The target was a ferredoxin from Planctomycetota, a member of a family of iron–sulfur electron carriers. The site lay where two helices met neighboring loops and strands, offering nonpolar side chains and exposed backbone.

Target sequence: MSKFTHHIFVCNKCKPPKHLRDGKHDSAKLRAALKKEIKRLGLKAQVRANDSGCLDQCDDGQVVVIYPQAIWYGGVTEGDAERIIHETILAGKVLEDLQIPSERLGCGKVTKKMESESSSAPSPSS

Starting nanobody sequence: QVQLVETGGGLVQPGGSLRLSCTASGFSSDANVKTWYRQAPGKQRELVAVIIYENGYRNYTDSVRGRFTISRDNTKNMVYLQMNSLKPEDTAVYYCNVNLNGSWGQGTQVTVSS

Computed backbone of the complex, before any changes:
């Protein structure tokens, strides 16, 4: 039996959506909210929430990736944490209002043909 | 390999009751999370009930709260769903899961009709 059935990775280099860039929302608060709900429900043996480095989706921040399903959420705030745990982790539903469309993965908000011309996808670490 | 077998479905009149059972093999007796889901024709699978052994947490989707009861027998890796006061809207194929496993059983059909 694997130790965890789900891994949630929170990008610690992304900023929240522009309308929420008021200093009250950041990746640490998002990860803490996810861990709090995981603990409250007694899911620590099944679900892990971790920081990741840059996930190269900063224009879609805050970014959360959920494995093994490979679900990419953008525009995520700590207010979404309970919903992510209940709907995606427990219920198996993709939250379409948060989902980053697959054609935008790896590119952020650049043009949709940038991937053939770019030499590198990752952003430099800051 | 996890194998999940759901039983206990059937045809029942509105207001009736059914008790679903789920046998899980390929797990140890310490399964922590047990769930029931359902899928009606043309709809996505939805969570019905969850029970978490570690802290005794139980929860239900709003449409079944007060009518359905999830329970478990960890010594046999079994999970149950007692369904009372059944409504036509409860008609679906019901699936169990253990520890949020990625594998699914065949499910058991519940049909509520007059």
């Amino acid at each position: 039996m694997s130790k965890f059935t789900h891994h949630i990775f929170v990008c610690n280099k992304c900023k929240p959506p522009k309308h929420l860039r008021d200093g009250k929302h950041d990746s640490a608060k998002l990860r803490a909210a996810l861990k709090k709900e995981i603990k409250r429900l007694g899911l620590k043996a099944q679900v892990r929430a971790n920081d990741s480095g840059c996930l190269d989706q900063c224009d879609d921040g805050q970014v959360v990736v959920i494995y093994p399903q490979a679900i990419w959420y953008g525009g995520v705030t700590e207010g979404d944490a309970e919903r992510i745990i209940h709907e995606t982790i427990l219920a198996g539903k993709v939250l379409e209002d948060l989902q980053i469309p697959s054609e935008r993965l790896g590119c952020g908000k650049v043009t949709k043909k940038m991937e053939s011309e770019s030499s590198s996808a990752p952003s430099p670490s800051s | 390999q996890v194998q999940l077998v759901e039983t206990g479905g059937g045809l029942v009149q509105p207001g009736g009751s059914l008790r679903l059972s789920c046998t899980a093999s390929g797990f140890s007796s310490d399964a922590n999370v047990k769930t029931w889901y359902r899928q009606a024709p043309g709809k996505q699978r939805e969570l019905v009930a969850v029970i978490i052994y570690e802290n005794g947490y139980r929860n239900y989707t709003d449409s079944v709260r007060g009518r359905f009861t999830i329970s478990r027998d960890n010594t046999k890796n079994m999970v149950y769903l007692q369904m009372n006061s059944l409504k036509p809207e409860d008609t679906a194929v019901y699936y169990c899961n253990v520890n949020l496993n990625g594998s699914w059983g065949q499910g058991t059909q519940v049909t509520v009709s007059s």

All structures and binding outcomes here were predicted from modeled complexes, not measured. Residues are numbered sequentially along each chain rather than by an antibody scheme.

At the start, the binder's CDR2 loop covered target residues Arg40 to Leu43, at the end of one helix. Binder Asn32 and Val33 in CDR1 and Asn99 in CDR3 gathered around target Gln46. Framework residues Tyr37 and Leu47 met target Leu90 and Ala91 on the other helix, while Leu100 in CDR3 lay against target His6 and Leu90.

## Design 1

With V33L and E54Q, the complex was predicted to form far less readily than with the starting binder. Binder Val33 had rested on target Gln46, and Glu54 on target Gly42. The variant had no reliable pose. The larger leucine may have crowded Gln46, but the lost charge could also have mattered.

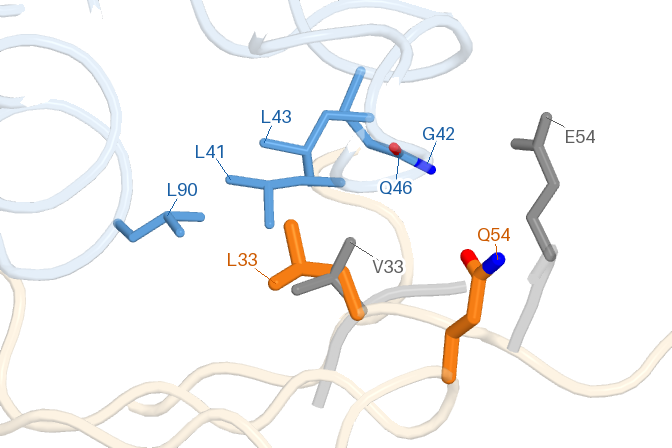
V33L and E54Q near target Gly42 and Gln46, with old side chains gray, new ones orange and target residues blue. In every panel, a dashed line is a polar contact in that particular model; the text follows the consensus of the predictions, so the two can differ.

## Design 2

Introducing N59T and N99H gave much looser predicted binding. Binder Asn59 in CDR2 had only grazed target His86, whereas Asn99 had lain against target Gln46. A histidine ring may have fitted poorly there, although the new complex was too uncertain to show this.

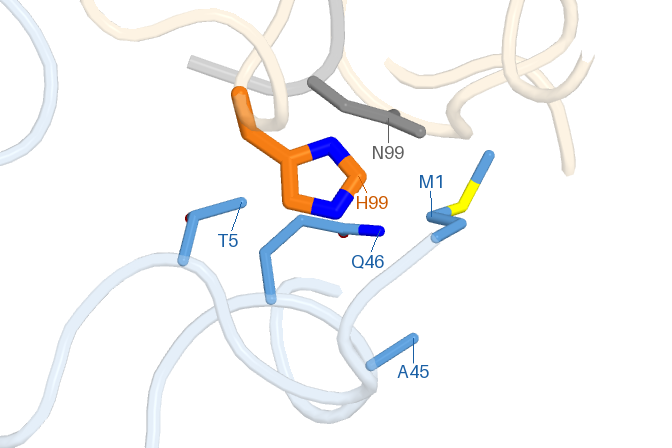
N99H laid onto the earlier pose, near target Met1, Thr5 and Gln46.

## Design 3

In the model, A31G and Y57Q appeared to compromise binding severely. Binder Ala31 in CDR1 had made no lasting contact, but Tyr57 in CDR2 had covered target Leu41. No dependable pose emerged. Glutamine may have been a poor partner for leucine, or glycine may have loosened CDR1.

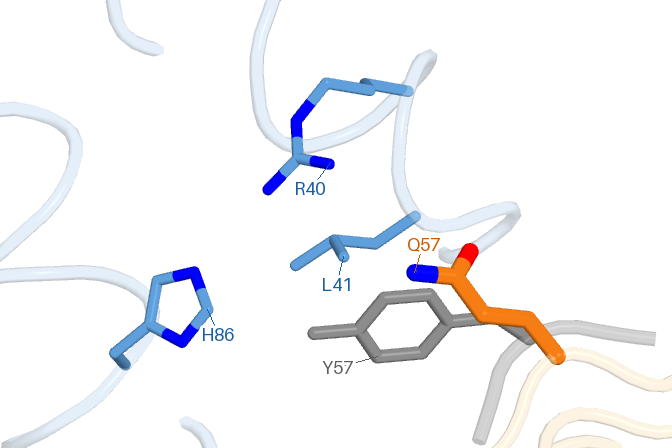
Y57Q laid onto the earlier pose, near target Arg40, Leu41 and His86.

## Design 4

The binder was modified by Y57D and L100T, and its predicted affinity held roughly steady. Asp57 lost the tyrosine's contact with target Leu41, and Thr100 merely brushed target Ala91 instead of resting on His6 and Leu90. Because the binder sat differently, the tie said little about these side chains in the original arrangement. The starting design remained the running best.

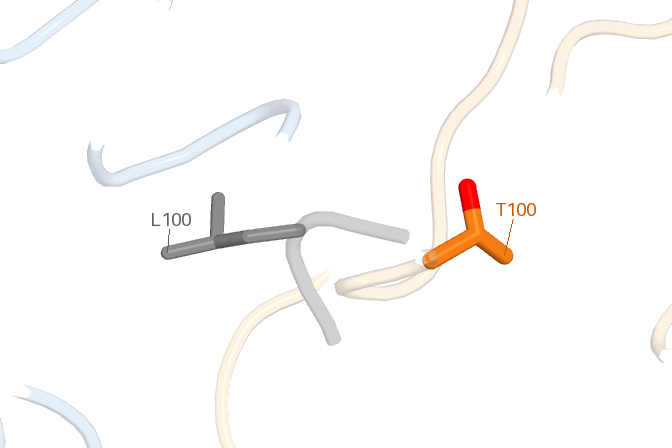
L100T, with the old binder laid onto the new pose and no target residue close enough to draw.

## Design 5

The N99D and L100V variant was modeled as associating far less readily than the running best. The original CDR3 pair had touched target Gln46, His6 and Leu90, but the variant could not be placed reliably. Either the added charge or the shorter nonpolar side chain could have been responsible.

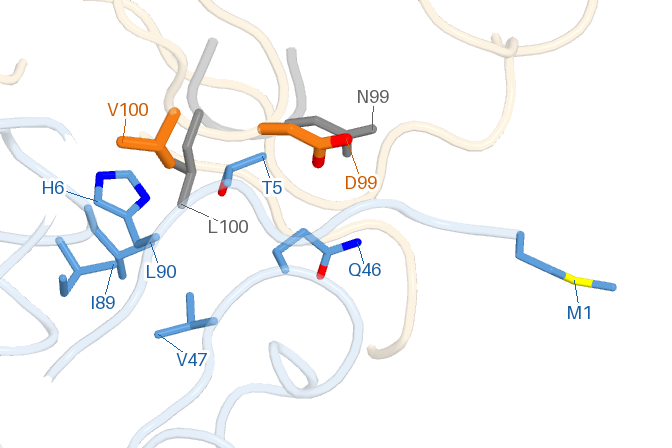
N99D and L100V near target His6, Gln46 and Leu90.

## Design 6

The N59G and N99S variant was expected to bind much more weakly, and its pose was uncertain. Serine may have been too short to replace binder Asn99 against target Gln46. Glycine also removed the side chain that had skimmed target His86, so the cause remained ambiguous.

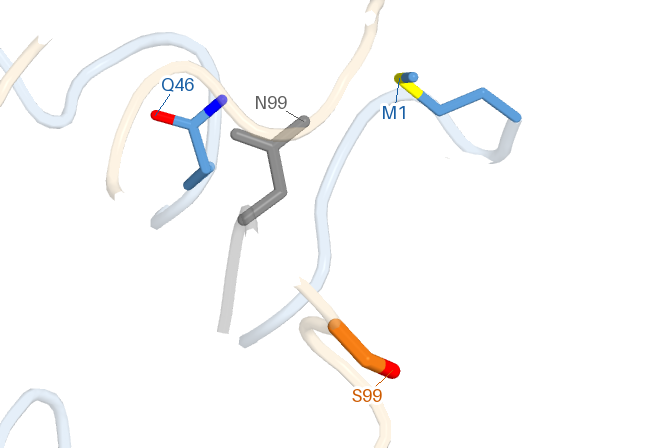
N99S laid onto the earlier pose, near target Met1 and Gln46.

## Design 7

With Y53A and N55T in CDR2, the complex was predicted to form far more readily. Binder Asn55 had hydrogen-bonded to the backbone of target Arg40. Thr55 instead bonded to the backbone of Leu41 and also nestled against that residue. Threonine carries both a hydroxyl and a methyl group, which plausibly suited exposed backbone beside a leucine. Position 53 made no steady contact in either form, though removing its ring may have contributed. This design became the running best.

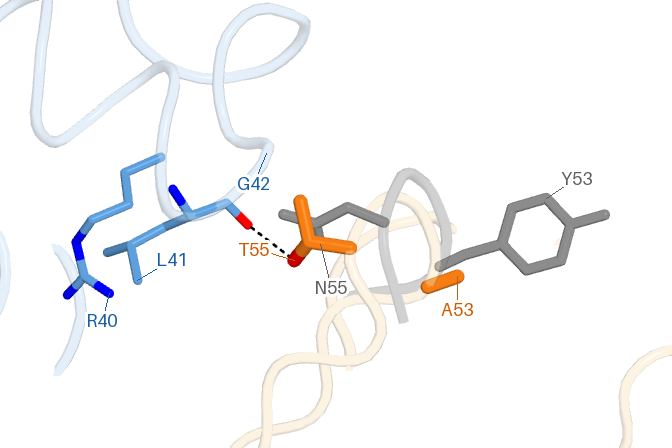
Y53A and N55T near target Arg40, Leu41 and Gly42.

## Design 8

Introducing S28T and R58I gave tighter predicted binding. Neither binder position, in CDR1 and CDR2 respectively, engaged the target consistently before or after, so the contacts did not explain the gain. Both changes were carried forward.

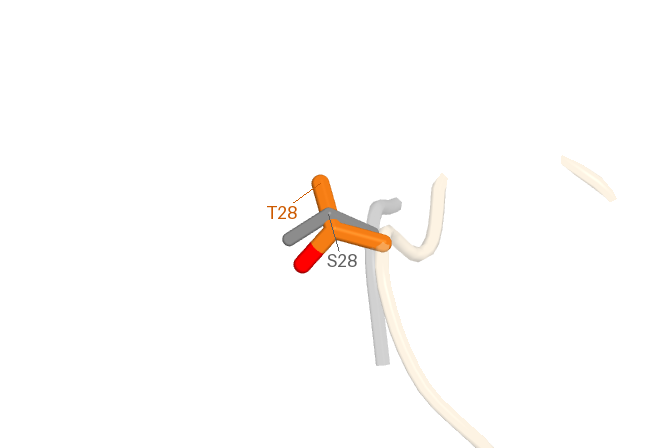
S28T, with no target residue close enough to draw.

## Design 9

In the model, E54L and Y57M appeared to weaken binding greatly. Binder Met57 still lay on target Leu41, but Leu54 scarcely reached Gly42. Elsewhere, binder Tyr37, Leu47 and Ile52 lost their packing against target Ala91, Leu90 and Gly42, respectively. Changes within CDR2 thus seemed able to disturb even the framework's fit.

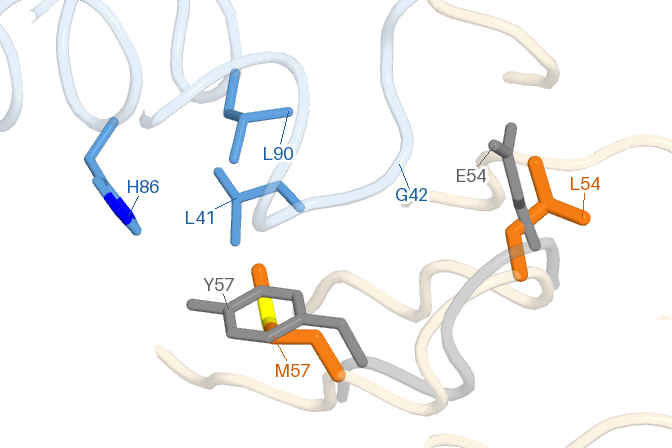
E54L and Y57M near target Leu41, Gly42, His86 and Leu90.

## Design 10

The binder was modified by T55N and L100F, and its predicted affinity fell sharply, leaving no trustworthy pose. Restoring asparagine removed the threonine that had fitted against target Leu41. Phenylalanine may also have been too bulky for the leucine's place beside target His6 and Leu90.

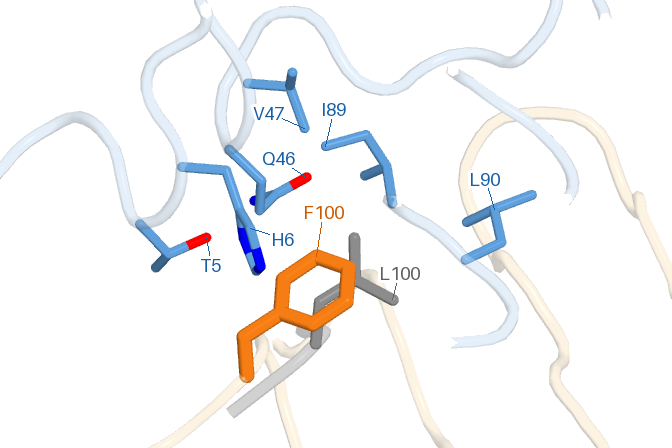
L100F near target His6, Ile89 and Leu90.

## Design 11

The K34E and T55N variant was modeled as associating less readily than the running best. Binder Asn55 hydrogen-bonded to the backbones of target Arg40 and Leu41 but lacked the threonine's packing on Leu41. This suggested that nonpolar contact mattered more here than additional hydrogen bonding. However, the charge reversal at binder position 34 could have contributed without directly touching the target.

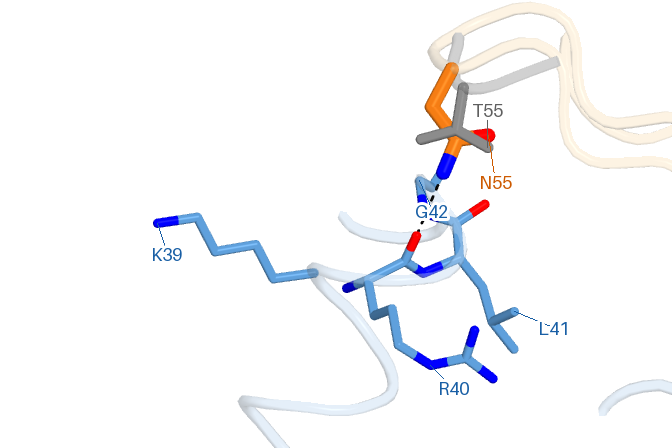
T55N near target Lys39, Arg40, Leu41 and Gly42.

## Design 12

The E54R and L100S variant was expected to bind much more weakly. Binder Arg54 only grazed target Gly42, and the small, polar Ser100 made just glancing contact with target His6 and Ile89. The pose shifted, bringing binder Tyr57 onto target His86 and taking Ile52 off Gly42. The new contact apparently did not repay the lost packing.

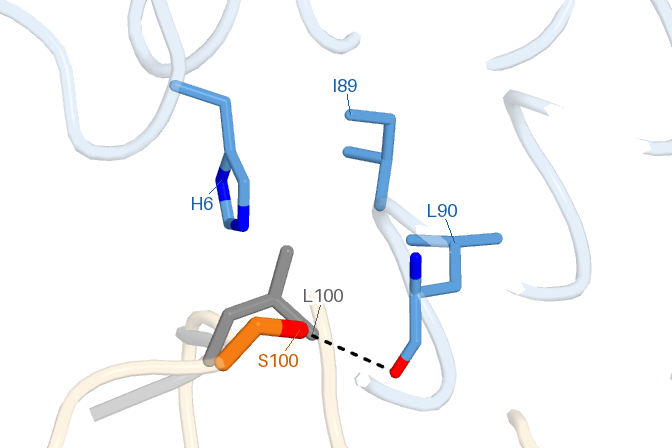
L100S near target His6, Ile89 and Leu90, with the old binder laid onto the new pose.

## Design 13

With I52L and L100D, the complex was predicted to form less readily. Binder Ile52 had spanned target Leu41, Gly42 and Leu43. In a different pose, Leu52 met target Phe9, while Asp100 packed against and hydrogen-bonded to target Tyr67 and Trp72. A carboxylate probably suited the old position beside Leu90 poorly, which may have encouraged the move.

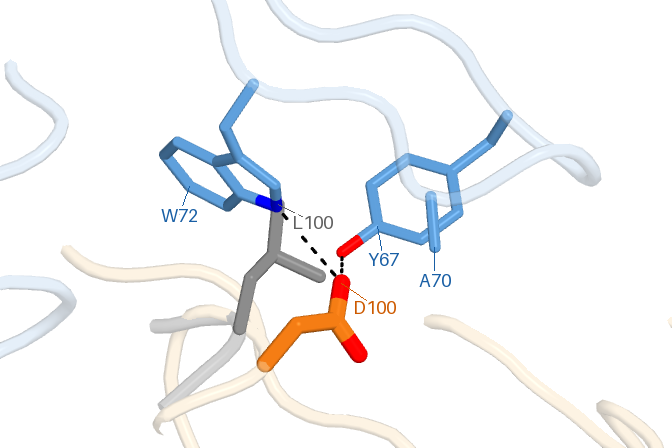
L100D near target Tyr67 and Trp72, with the old binder laid onto the new pose.

## Design 14

Introducing N32H and T55F gave much looser predicted binding and no well-defined complex. Binder Asn32 had hydrogen-bonded to target Gln46 and the backbone of Gly42, a geometry that histidine might not reproduce. Phenylalanine lacked the hydroxyl that Thr55 could offer the backbone of target Leu41.

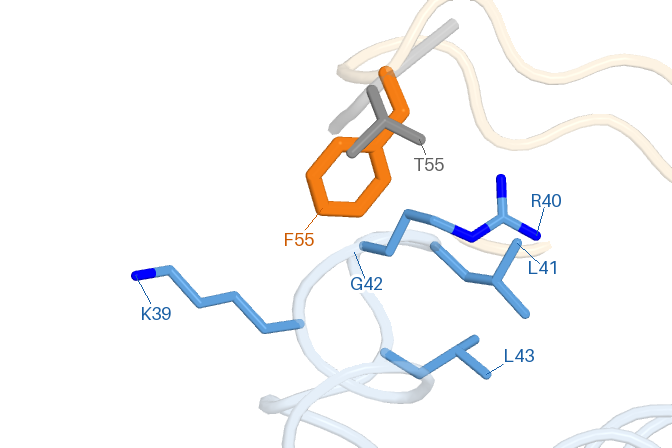
T55F laid onto the earlier pose, near target Arg40, Leu41 and Gly42.

## Design 15

In the model, E54K and L100V appeared to compromise binding. Binder Lys54 still rested on target Gly42, and Val100 on target His6 and Leu90, so the contacts offered no clear explanation. The reversed charge or a less snug fit by valine might have accounted for the loss.

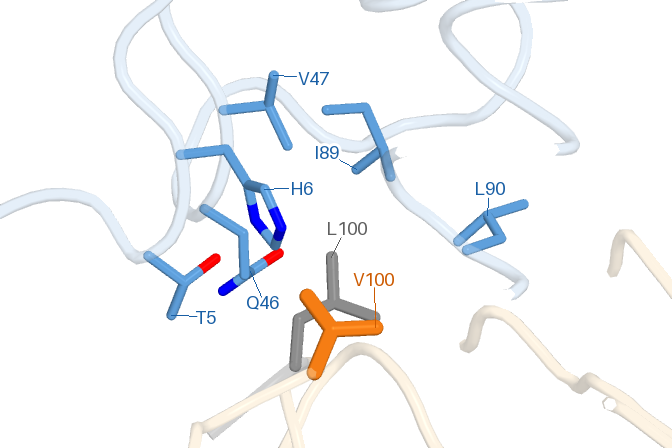
L100V near target His6, Ile89 and Leu90.

## Design 16

The binder was modified by V33F and E54D, and its predicted affinity dropped steeply. The pose was unresolved. Like leucine earlier, phenylalanine may have been too large beside target Gln46. Aspartate kept the charge at binder position 54 but shortened the side chain that had reached target Gly42.

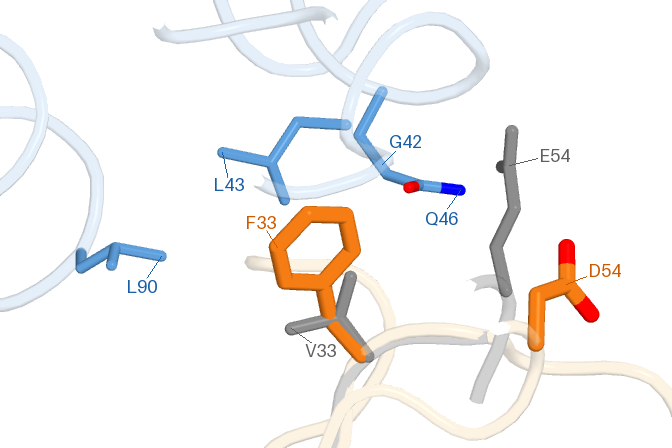
V33F and E54D laid onto the earlier pose, near target Gly42, Leu43 and Gln46.

## Design 17

The N32F and N99Y variant was modeled as associating far less readily. Both rings lay against target Met1 and Gln46, and Tyr99 also touched target Thr5 and hydrogen-bonded to the backbone of Ser2. Binder Phe27 gained contact with Met1, and the backbone of Val33 bonded to Gln46. Lost, however, were the hydrogen bonds that both asparagines made to Gln46 in the running best, along with the bond from Asn32 to target Gly42. These were probably worth more than the added surface.

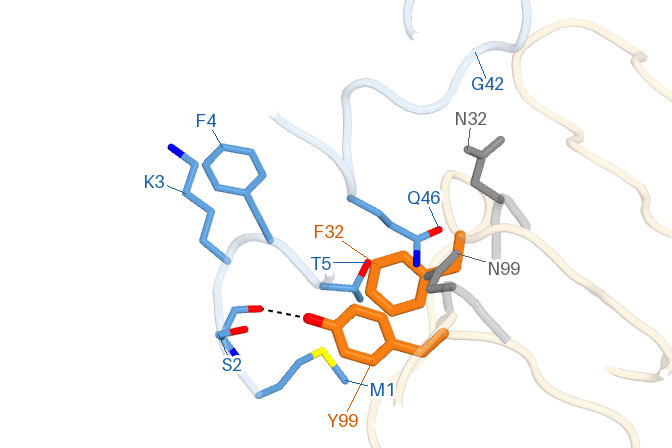
N32F and N99Y near target Met1, Ser2, Thr5, Gly42 and Gln46.

## Design 18

The E54I and T55V variant was expected to bind much more weakly, and no pose could be assigned with confidence. Valine resembles threonine in shape but has no hydroxyl to offer the backbone of target Leu41. That loss was a plausible cause, as was placing a branched isoleucine against target Gly42.

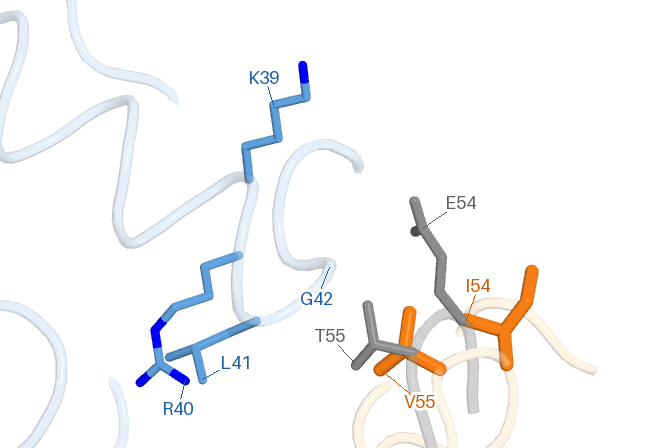
E54I and T55V laid onto the earlier pose, near target Arg40, Leu41 and Gly42.

## Design 19

With K34M in CDR1 and G102A in CDR3, the complex was predicted to form more readily. Neither binder position held a persistent target contact before or after, so any benefit was presumably indirect, perhaps through loop shape or charge. Both changes were kept.

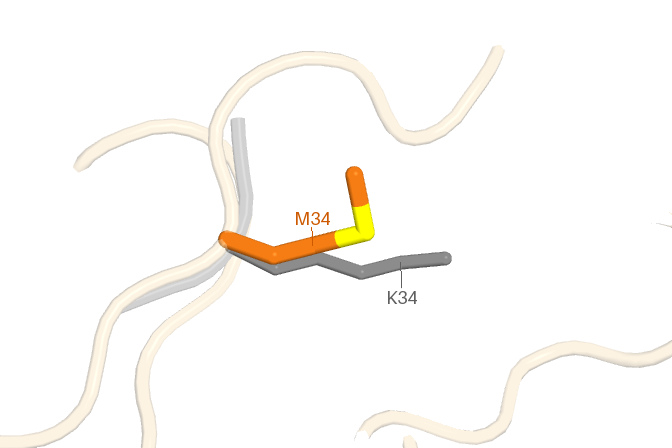
K34M, with no target residue close enough to draw.

## What the target favored

Design 19 was the best overall, with far stronger predicted binding than the start. It carried S28T, K34M, Y53A, N55T, R58I and G102A.

Final sequence: QVQLVETGGGLVQPGGSLRLSCTASGFTSDANVMTWYRQAPGKQRELVAVIIAETGYINYTDSVRGRFTISRDNTKNMVYLQMNSLKPEDTAVYYCNVNLNASWGQGTQVTVSS

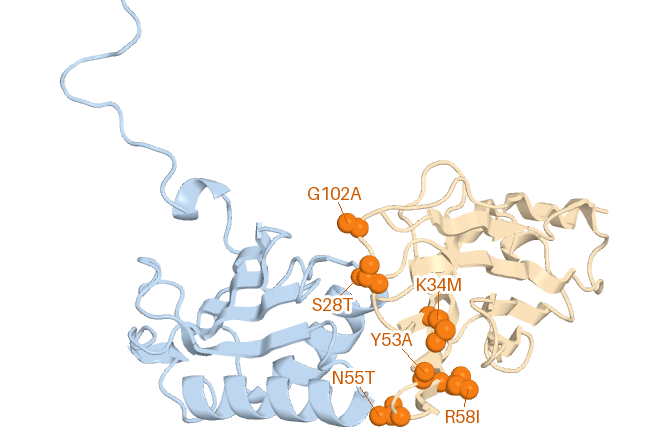
The final complex, with the target pale blue, the binder pale orange and side chains that differ from the start as orange spheres.

The predictions favored a binder that combined nonpolar packing with hydrogen bonds to exposed backbone. Around target Leu41 and Gly42, this meant binder Ile52 and Tyr57 for packing, glutamate at position 54, and a small side chain able both to pack and to hydrogen-bond, threonine, at 55. Around target Gln46, it meant the compact amides of binder Asn32 and Asn99, with the small, nonpolar Val33 also reaching target Leu43. At the other helix, binder Tyr37 bonded to the backbone of target Leu90, Leu47 covered Leu90 and Ala91, and the aliphatic Leu100 bridged target His6 and Leu90.

The predictions disfavored designs with bulkier residues at binder positions 32, 33 or 99, or with any tested replacement of Glu54, Thr55 or Asn99. Polar residues at position 100 accompanied altered poses and no gain. Because changes came in pairs, these single-position preferences remained inferences. The favored route was to preserve the central contacts, refine the fit against target Leu41, and vary loop positions that did not directly touch the target.